A methionine at the very start of the target chain sits beside an open β-strand edge, marking one side of the binding site. The target is a SAM-dependent MTase RsmB/NOP-type domain-containing protein from a marine sediment metagenome.

Target sequence: MLKSGLLSLKSGGKLLYCTCSIAPEENELVVNEILKKMENYSIIEIFKDFGVPGLNNVFGIDLIEDLKLSQRLYPHIHDTIGFYFCLIKKLN

Starting design, an 85-residue minibinder: DDDFYDLLRRVIKALIKAAEYYLKNGDPESLARALADMDPDDEVTARYIEKDGNTYLQFDFPGGGIIIKILLSESSLVDLVSFDN

Folding the sequences together gives this model.
């Protein structure tokens, strides 16, 4: 789903990946596995101080550093259900 | 640039509202209403897509060049929003 969405973008197009989960297995790990194999995309900033920065280390394993630009919303902090947002741009 | 981030704010706000309504009500029409509030002047269309045993709800916003695909689940949503304008 995410990979095919990225491939379908026009050059310079952007894709927002969103889940209502705080599990890294549905969030940062999904984005990391896809983007580490694909060079034509970058993670870009959403808004400053929008949420809590995403994880770029999970279970002692380093992920793509720019995953810290993705954002998490937590119920106790943001008065929402949990959310994850990651904004990705197609470079060429 | 500033227009994109204004749009992004509206999209994120609508996605949060839509997810909260859907998970509470279990009703795809709640998703449609929440997303339509994102741009009341745009002529949004919605359709179901079935692929590989999964059901997706796709919204097209022709005025903004936005496509929203939502993988429907009883307990969570996965959304892809493409901005190709």
């Amino acid at each position: 789903m995410l990979k095919s969405g990225l491939l379908s973008l026009k050059s310079g197009g952007k894709l927002l990946y969103c889940t209502c989960s705080i599990a890294p297995e549905e969030n940062e790990l999904v984005v990391n596995e896809i983007l580490k194999k694909m060079e034509n995309y970058s993670i870009i900033e959403i808004f400053k101080d929008f949420g809590v920065p995403g994880l770029n280390n999970v279970f002692g394993i380093d992920l793509i550093e720019d995953l810290k630009l993705s954002q998490r919303l937590y119920p106790h902090i943001h008065d929402t259900i949990g959310f994850y947002f990651c904004l990705i741009k197609k470079l060429n | 640039d500033d227009d994109f981030y204004d749009l992004l704010r509206r999209v994120i706000k609508a996605l949060i509202k839509a997810a909260e309504y859907y998970l509470k009500n279990g009703d795809p029409e709640s998703l449609a209403r929440a997303l339509a509030d994102m741009d009341p002047d745009d002529e949004v269309t919605a359709r179901y897509i079935e692929k590989d045993g999964n059901t997706y709800l796709q919204f097209d916003f022709p005025g903004g060049g936005i496509i929203i695909k939502i993988l429907l689940s009883e307990s969570s949503l996965v959304d892809l929003v493409s901005f190709d304008n």

The binder's fourth strand pairs with the target backbone at Lys14, Leu16, Cys18 and Cys20, next to that methionine, Met1. Its first helix covers a hydrophobic patch that includes target Ile46, Phe47, Phe83 and Phe85. All structures and outcomes here are computed, not measured in the lab. Each step mutates the working design, the best one so far.

## Step 1: D79T

With D79T, predicted affinity is higher. The binder's strand keeps its backbone hydrogen bond to target Cys18, though Thr79 no longer packs there as aspartate did, and binder Leu80 and Val81 gain contacts with target Leu15 and Leu16. Threonine favors strands and removes a charge from a nonpolar neighborhood, which may explain the gain. It joins the working design.

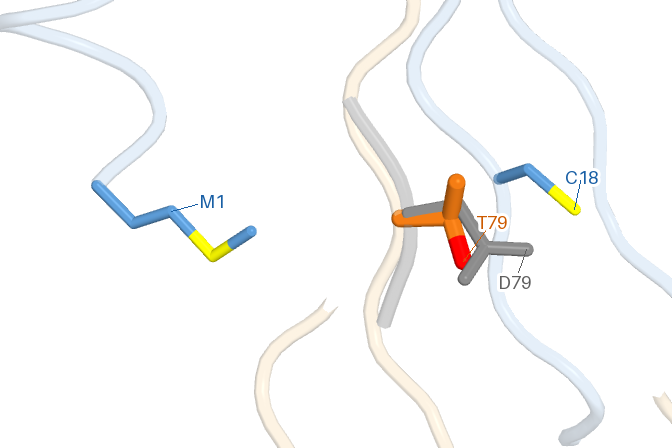
D79T near target Met1 and Cys18, with the old side chain gray, the new one orange and target residues blue. Only one of the repeated predictions is pictured each time, with dashes for its possible hydrogen bonds; only those that persist from model to model count as bonds in the text.

## Step 2: I16V + I70V

I16V + I70V comes out far behind in the prediction. In the binder's helix, Val16 still reaches target Phe83 but loses Phe85; in its third strand, Val70 gives up a faint touch on target Met1. Shorter side chains probably loosen the packing, though neither is tested alone.

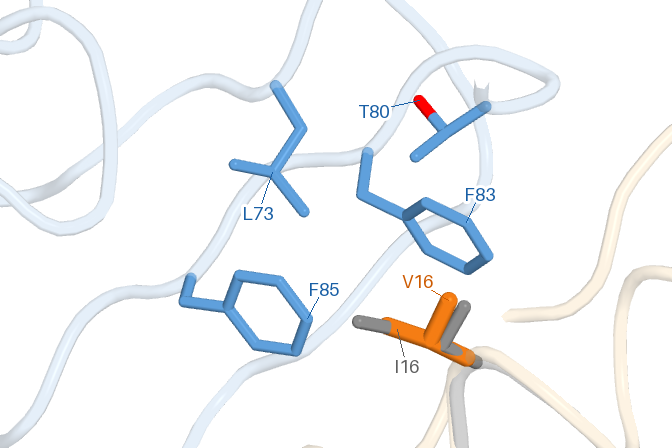
I16V with target Leu73, Thr80, Phe83 and Phe85.

## Step 3: R9H + E20Q

R9H + E20Q leaves predicted binding about the same and is not kept. Binder His9 rests on target Phe47 as arginine did. Farther along the helix, Gln20 retains target Ile81, hydrogen-bonds to its backbone and adds target Thr80 and Phe83. Extra contacts need not improve a prediction.

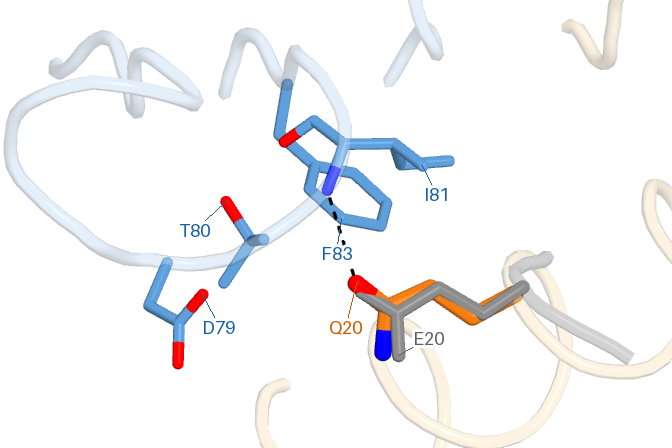
E20Q beside target Thr80, Ile81 and Phe83.

## Step 4: L80I

L80I comes out level in the prediction, so leucine stays. Isoleucine at this strand position keeps target Met1, Leu2 and Leu15 but loses Tyr17, a contact that appears dispensable here.

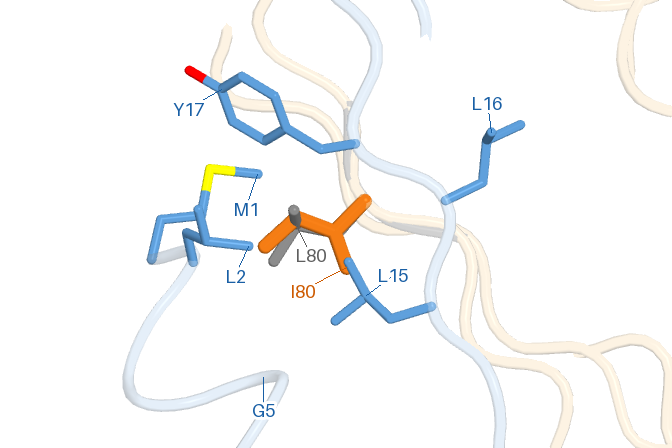
L80I among target Met1, Leu2, Leu15 and Tyr17.

## Step 5: L8V

The L8V variant is expected to be a weaker binder. Binder Leu8 spans target Ile46 and Phe47, whereas valine reaches only Ile46. Its helix neighbors also suffer: Phe4 loses target Leu87, and Tyr5 its hydrogen bond to the target Glu45 backbone. Leucine's reach seems to seat this end of the helix.

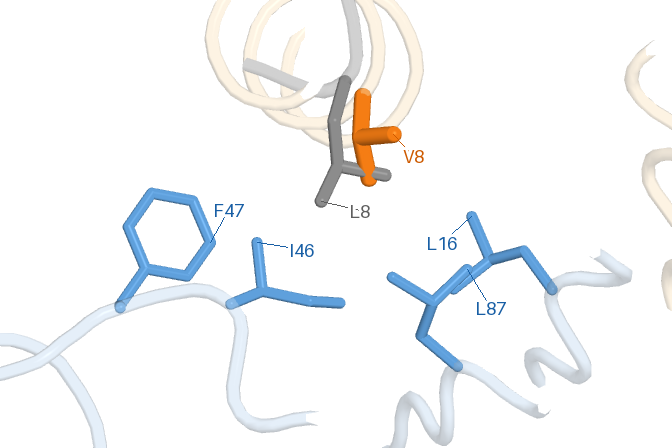
L8V facing target Leu16, Ile46 and Phe47.

## Step 6: R9V

Predicted affinity is lower with R9V. Valine still touches target Phe47, but binder Ile12 loses target Leu16. Since histidine is tolerated in step 3, valine's small size or poor fit to a helix is a likelier cause than the missing charge.

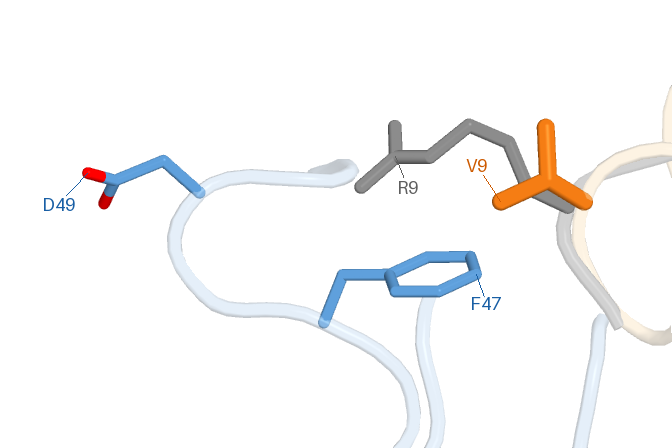
R9V near target Phe47 and Asp49.

## Step 7: F4W + E20P

F4W + E20P makes predicted binding much weaker. Both helix positions keep their target partners, Lys14 and Leu87 for Trp4 and Ile81 for Pro20, yet binder Tyr5 and Leu8 lose target Ile46. The larger ring may displace the helix, proline may distort it, or both.

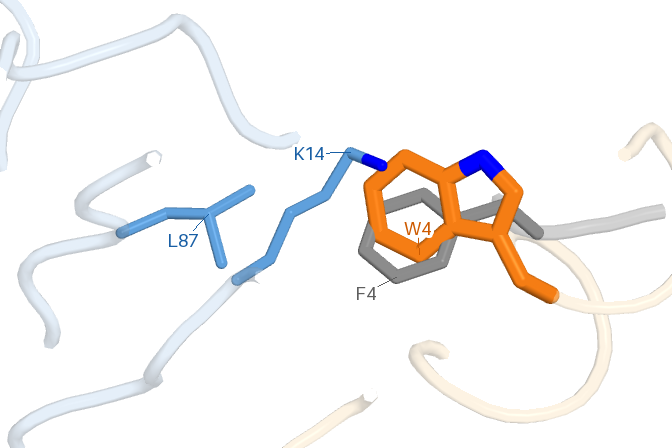
F4W against target Lys14 and Leu87.

## Step 8: S82V + N85Q

S82V + N85Q comes out ahead in the prediction, and both mutations enter the working design. Like the serine before it, binder Val82 only grazes target Leu9, Lys14 and Leu15, now adding Ser8. The binder's last residue trades a hydrogen bond to the target Gly12 backbone for a light touch on Ser8. These contacts do not explain the gain, though valine may steady the strand.

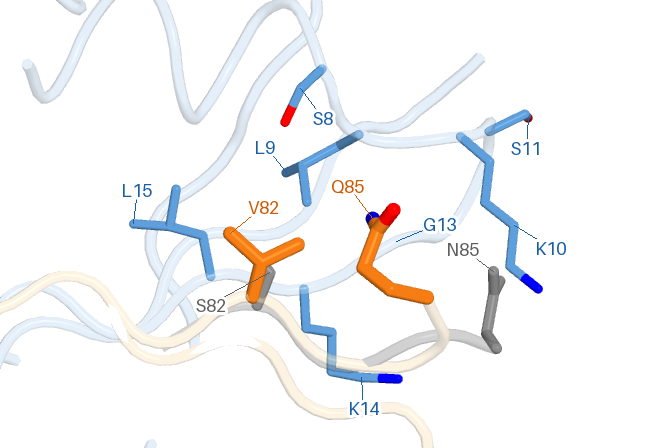
S82V + N85Q near target Ser8, Leu9, Lys14 and Leu15.

## Step 9: L80W + F83Y

Predicted affinity is far lower for L80W + F83Y. Binder Tyr83 preserves the backbone bond and packing with target Lys14. Binder Trp80 loses target Tyr17, but so does the tolerated isoleucine. More tellingly, binder Tyr56 and Lys69 lose target Met1, suggesting that tryptophan crowds this corner.

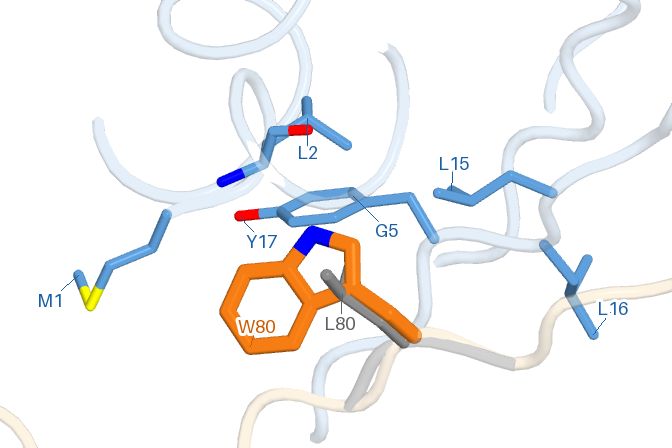
L80W among target Met1, Leu2, Leu15 and Tyr17.

## Step 10: L77R

L77R is expected to give a much weaker binder. Arginine keeps the strand's backbone bond to target Cys20 but loses leucine's packing on it, and binder Val78 parts from target Thr19. A long, charged side chain seems a poor cover for the cysteine.

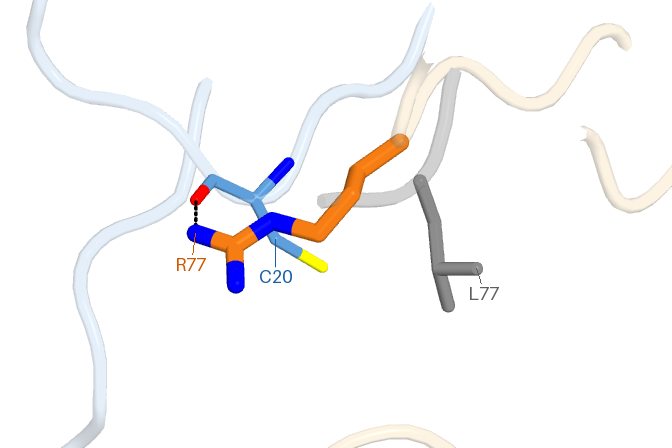
L77R beside target Cys20.

## Step 11: L77R + D84F

L77R + D84F falls far behind in the prediction. Binder Arg77 leaves target Cys20 for a salt bridge with Glu26. Binder position 84, which only brushed target Lys10, now pairs with Lys14. Binder Val78 and Leu80 pair with target Cys20 and Cys18, so the strand has slipped by one residue. The salt bridge brings no evident rescue.

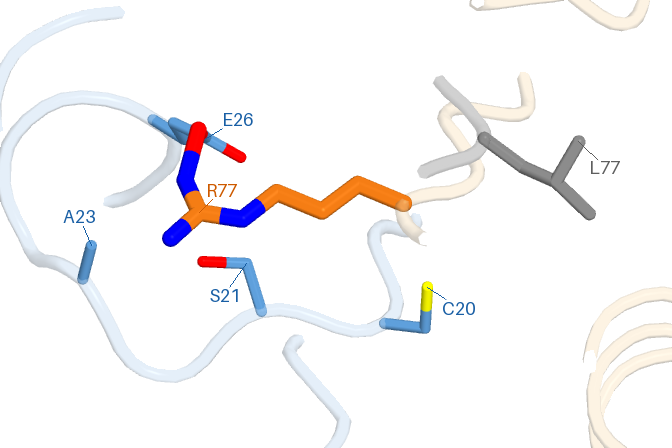
L77R near target Cys20 and Glu26, with the old binder laid onto the new pose.

## Step 12: L15I + V78L

Predicted binding is much weaker with L15I + V78L. In the binder's helix, Leu15 rests against target Cys18, whereas isoleucine only skims it and its neighbors. In the strand, Leu78 keeps target Met1 and Tyr17 but loses Thr19. Both mutations conserve hydrophobicity, so branching probably matters at one or both positions.

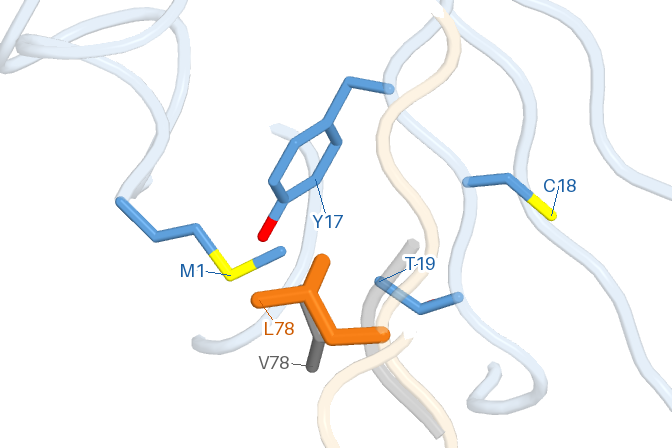
V78L with target Met1, Tyr17 and Thr19.

## Step 13: L80I + D84F

L80I + D84F lowers predicted affinity. Binder Ile80 leaves the pocket around target Met1 to pair with Cys18, Phe84 pairs with target Lys14, and Leu77 loses target Cys20. This repeats the slip of step 11, pointing to the shared D84F as its likely cause.

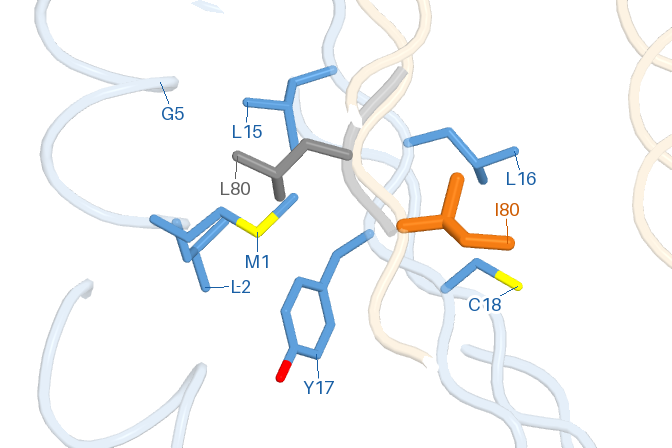
L80I with target Met1, Leu15, Tyr17 and Cys18.

## Step 14: K24R + F83L

K24R + F83L comes out behind in the prediction. Binder helix position 24 makes no lasting target contact with either side chain. Binder Leu83 keeps the backbone bond to target Lys14 but loses the packing, suggesting that a ring lies better along lysine's hydrocarbon stem.

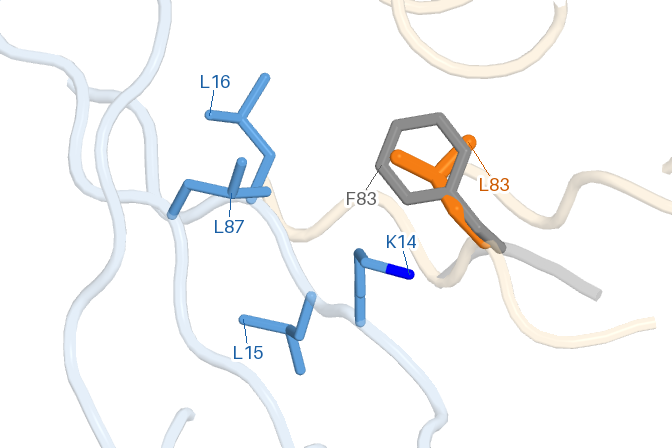
F83L near target Lys14, Leu16 and Leu87.

## Step 15: L77R + L80I

The L77R + L80I variant is expected to bind more weakly. Binder Arg77 touches target Cys20 without the backbone bond, Ile80 loses target Leu2 and Tyr17, and Val78 again loses target Thr19. The contacts do not explain why the setback is smaller than with L77R alone.

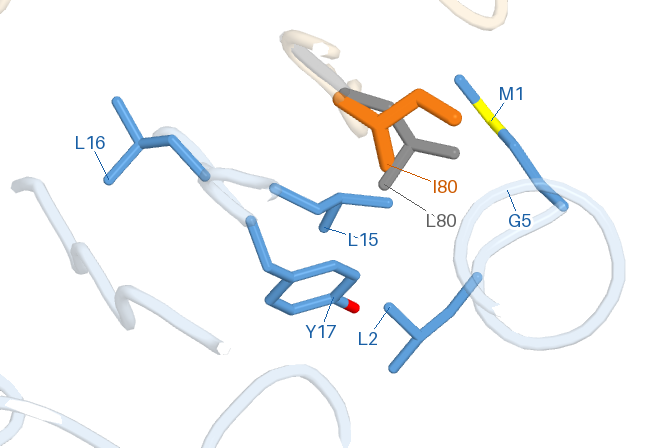
L80I beside target Met1, Leu2, Leu15 and Tyr17.

## Step 16: L8K + F83Q

With L8K + F83Q, predicted affinity is far lower. Binder Lys8 keeps target Phe47 and hydrogen-bonds to the Ile46 backbone, but gives up packing on Leu16 and Ile46. Binder Gln83 retains only its backbone bond to target Lys14. Polar side chains apparently cannot replace the nonpolar packing, though their separate costs are unknown.

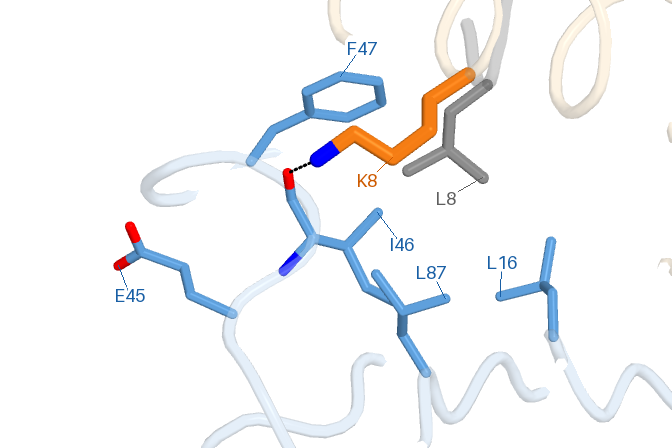
L8K facing target Leu16, Ile46 and Phe47.

## Step 17: F4Y + L8A

F4Y + L8A ends up far behind in the prediction. Binder Tyr4 keeps target Lys14 but loses Leu87, and Ala8 scarcely reaches target Ile46. Between them, Tyr5 shifts from target Glu45, Ile46 and Phe47 to Ile44. As with valine and lysine, losing binder Leu8 probably unseats the start of the helix.

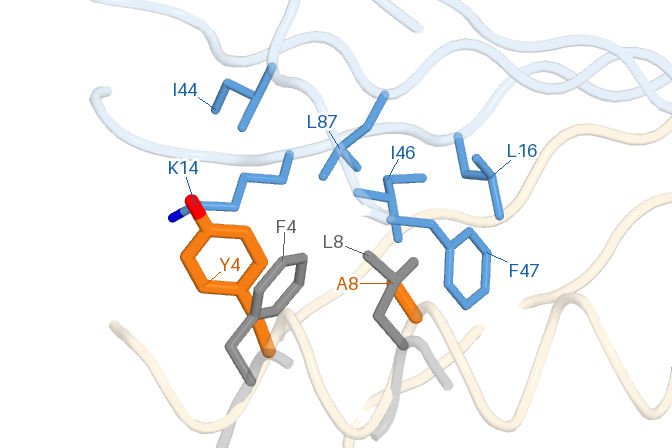
F4Y + L8A with target Lys14, Ile46, Phe47 and Leu87.

## What this target wants

The best design carries D79T + S82V + N85Q. Its predicted binding is much stronger than the starting design's, and its interface is modelled with confidence.

Final sequence: DDDFYDLLRRVIKALIKAAEYYLKNGDPESLARALADMDPDDEVTARYIEKDGNTYLQFDFPGGGIIIKILLSESSLVTLVVFDQ

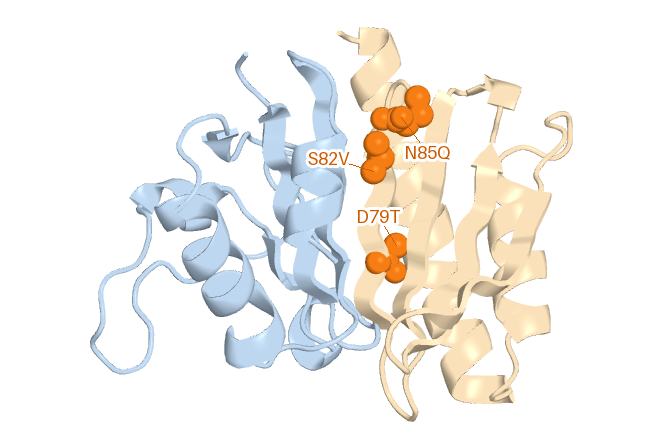
The final complex, with the target pale blue, the binder pale orange and the side chains from D79T + S82V + N85Q as orange spheres.

The predictions favor a binder strand whose positions 77, 79, 81 and 83 pair with target Cys20, Cys18, Leu16 and Lys14. Along it, they prefer leucine at 77, threonine over aspartate at 79, a medium aliphatic residue at 80 beside target Met1, and probably valine at 78 and an aromatic ring at 83. Binder Val82 and Gln85 are supported only as a pair.

On the binder's helix, the predictions favor Leu8 against target Leu16, Ile46 and Phe47. Binder Phe4, Tyr5, Ile12, Leu15 and Ile16 complete that largely hydrophobic face, though none is tested alone, and position 9 appears to accept arginine or histidine better than valine.

The predictions disfavor small or charged residues at binder position 8, arginine at 77, and Phe84, which accompanies a slipped strand. Tryptophan at 4 or 80 and proline at 20 are also suspect, though each appears only alongside another mutation.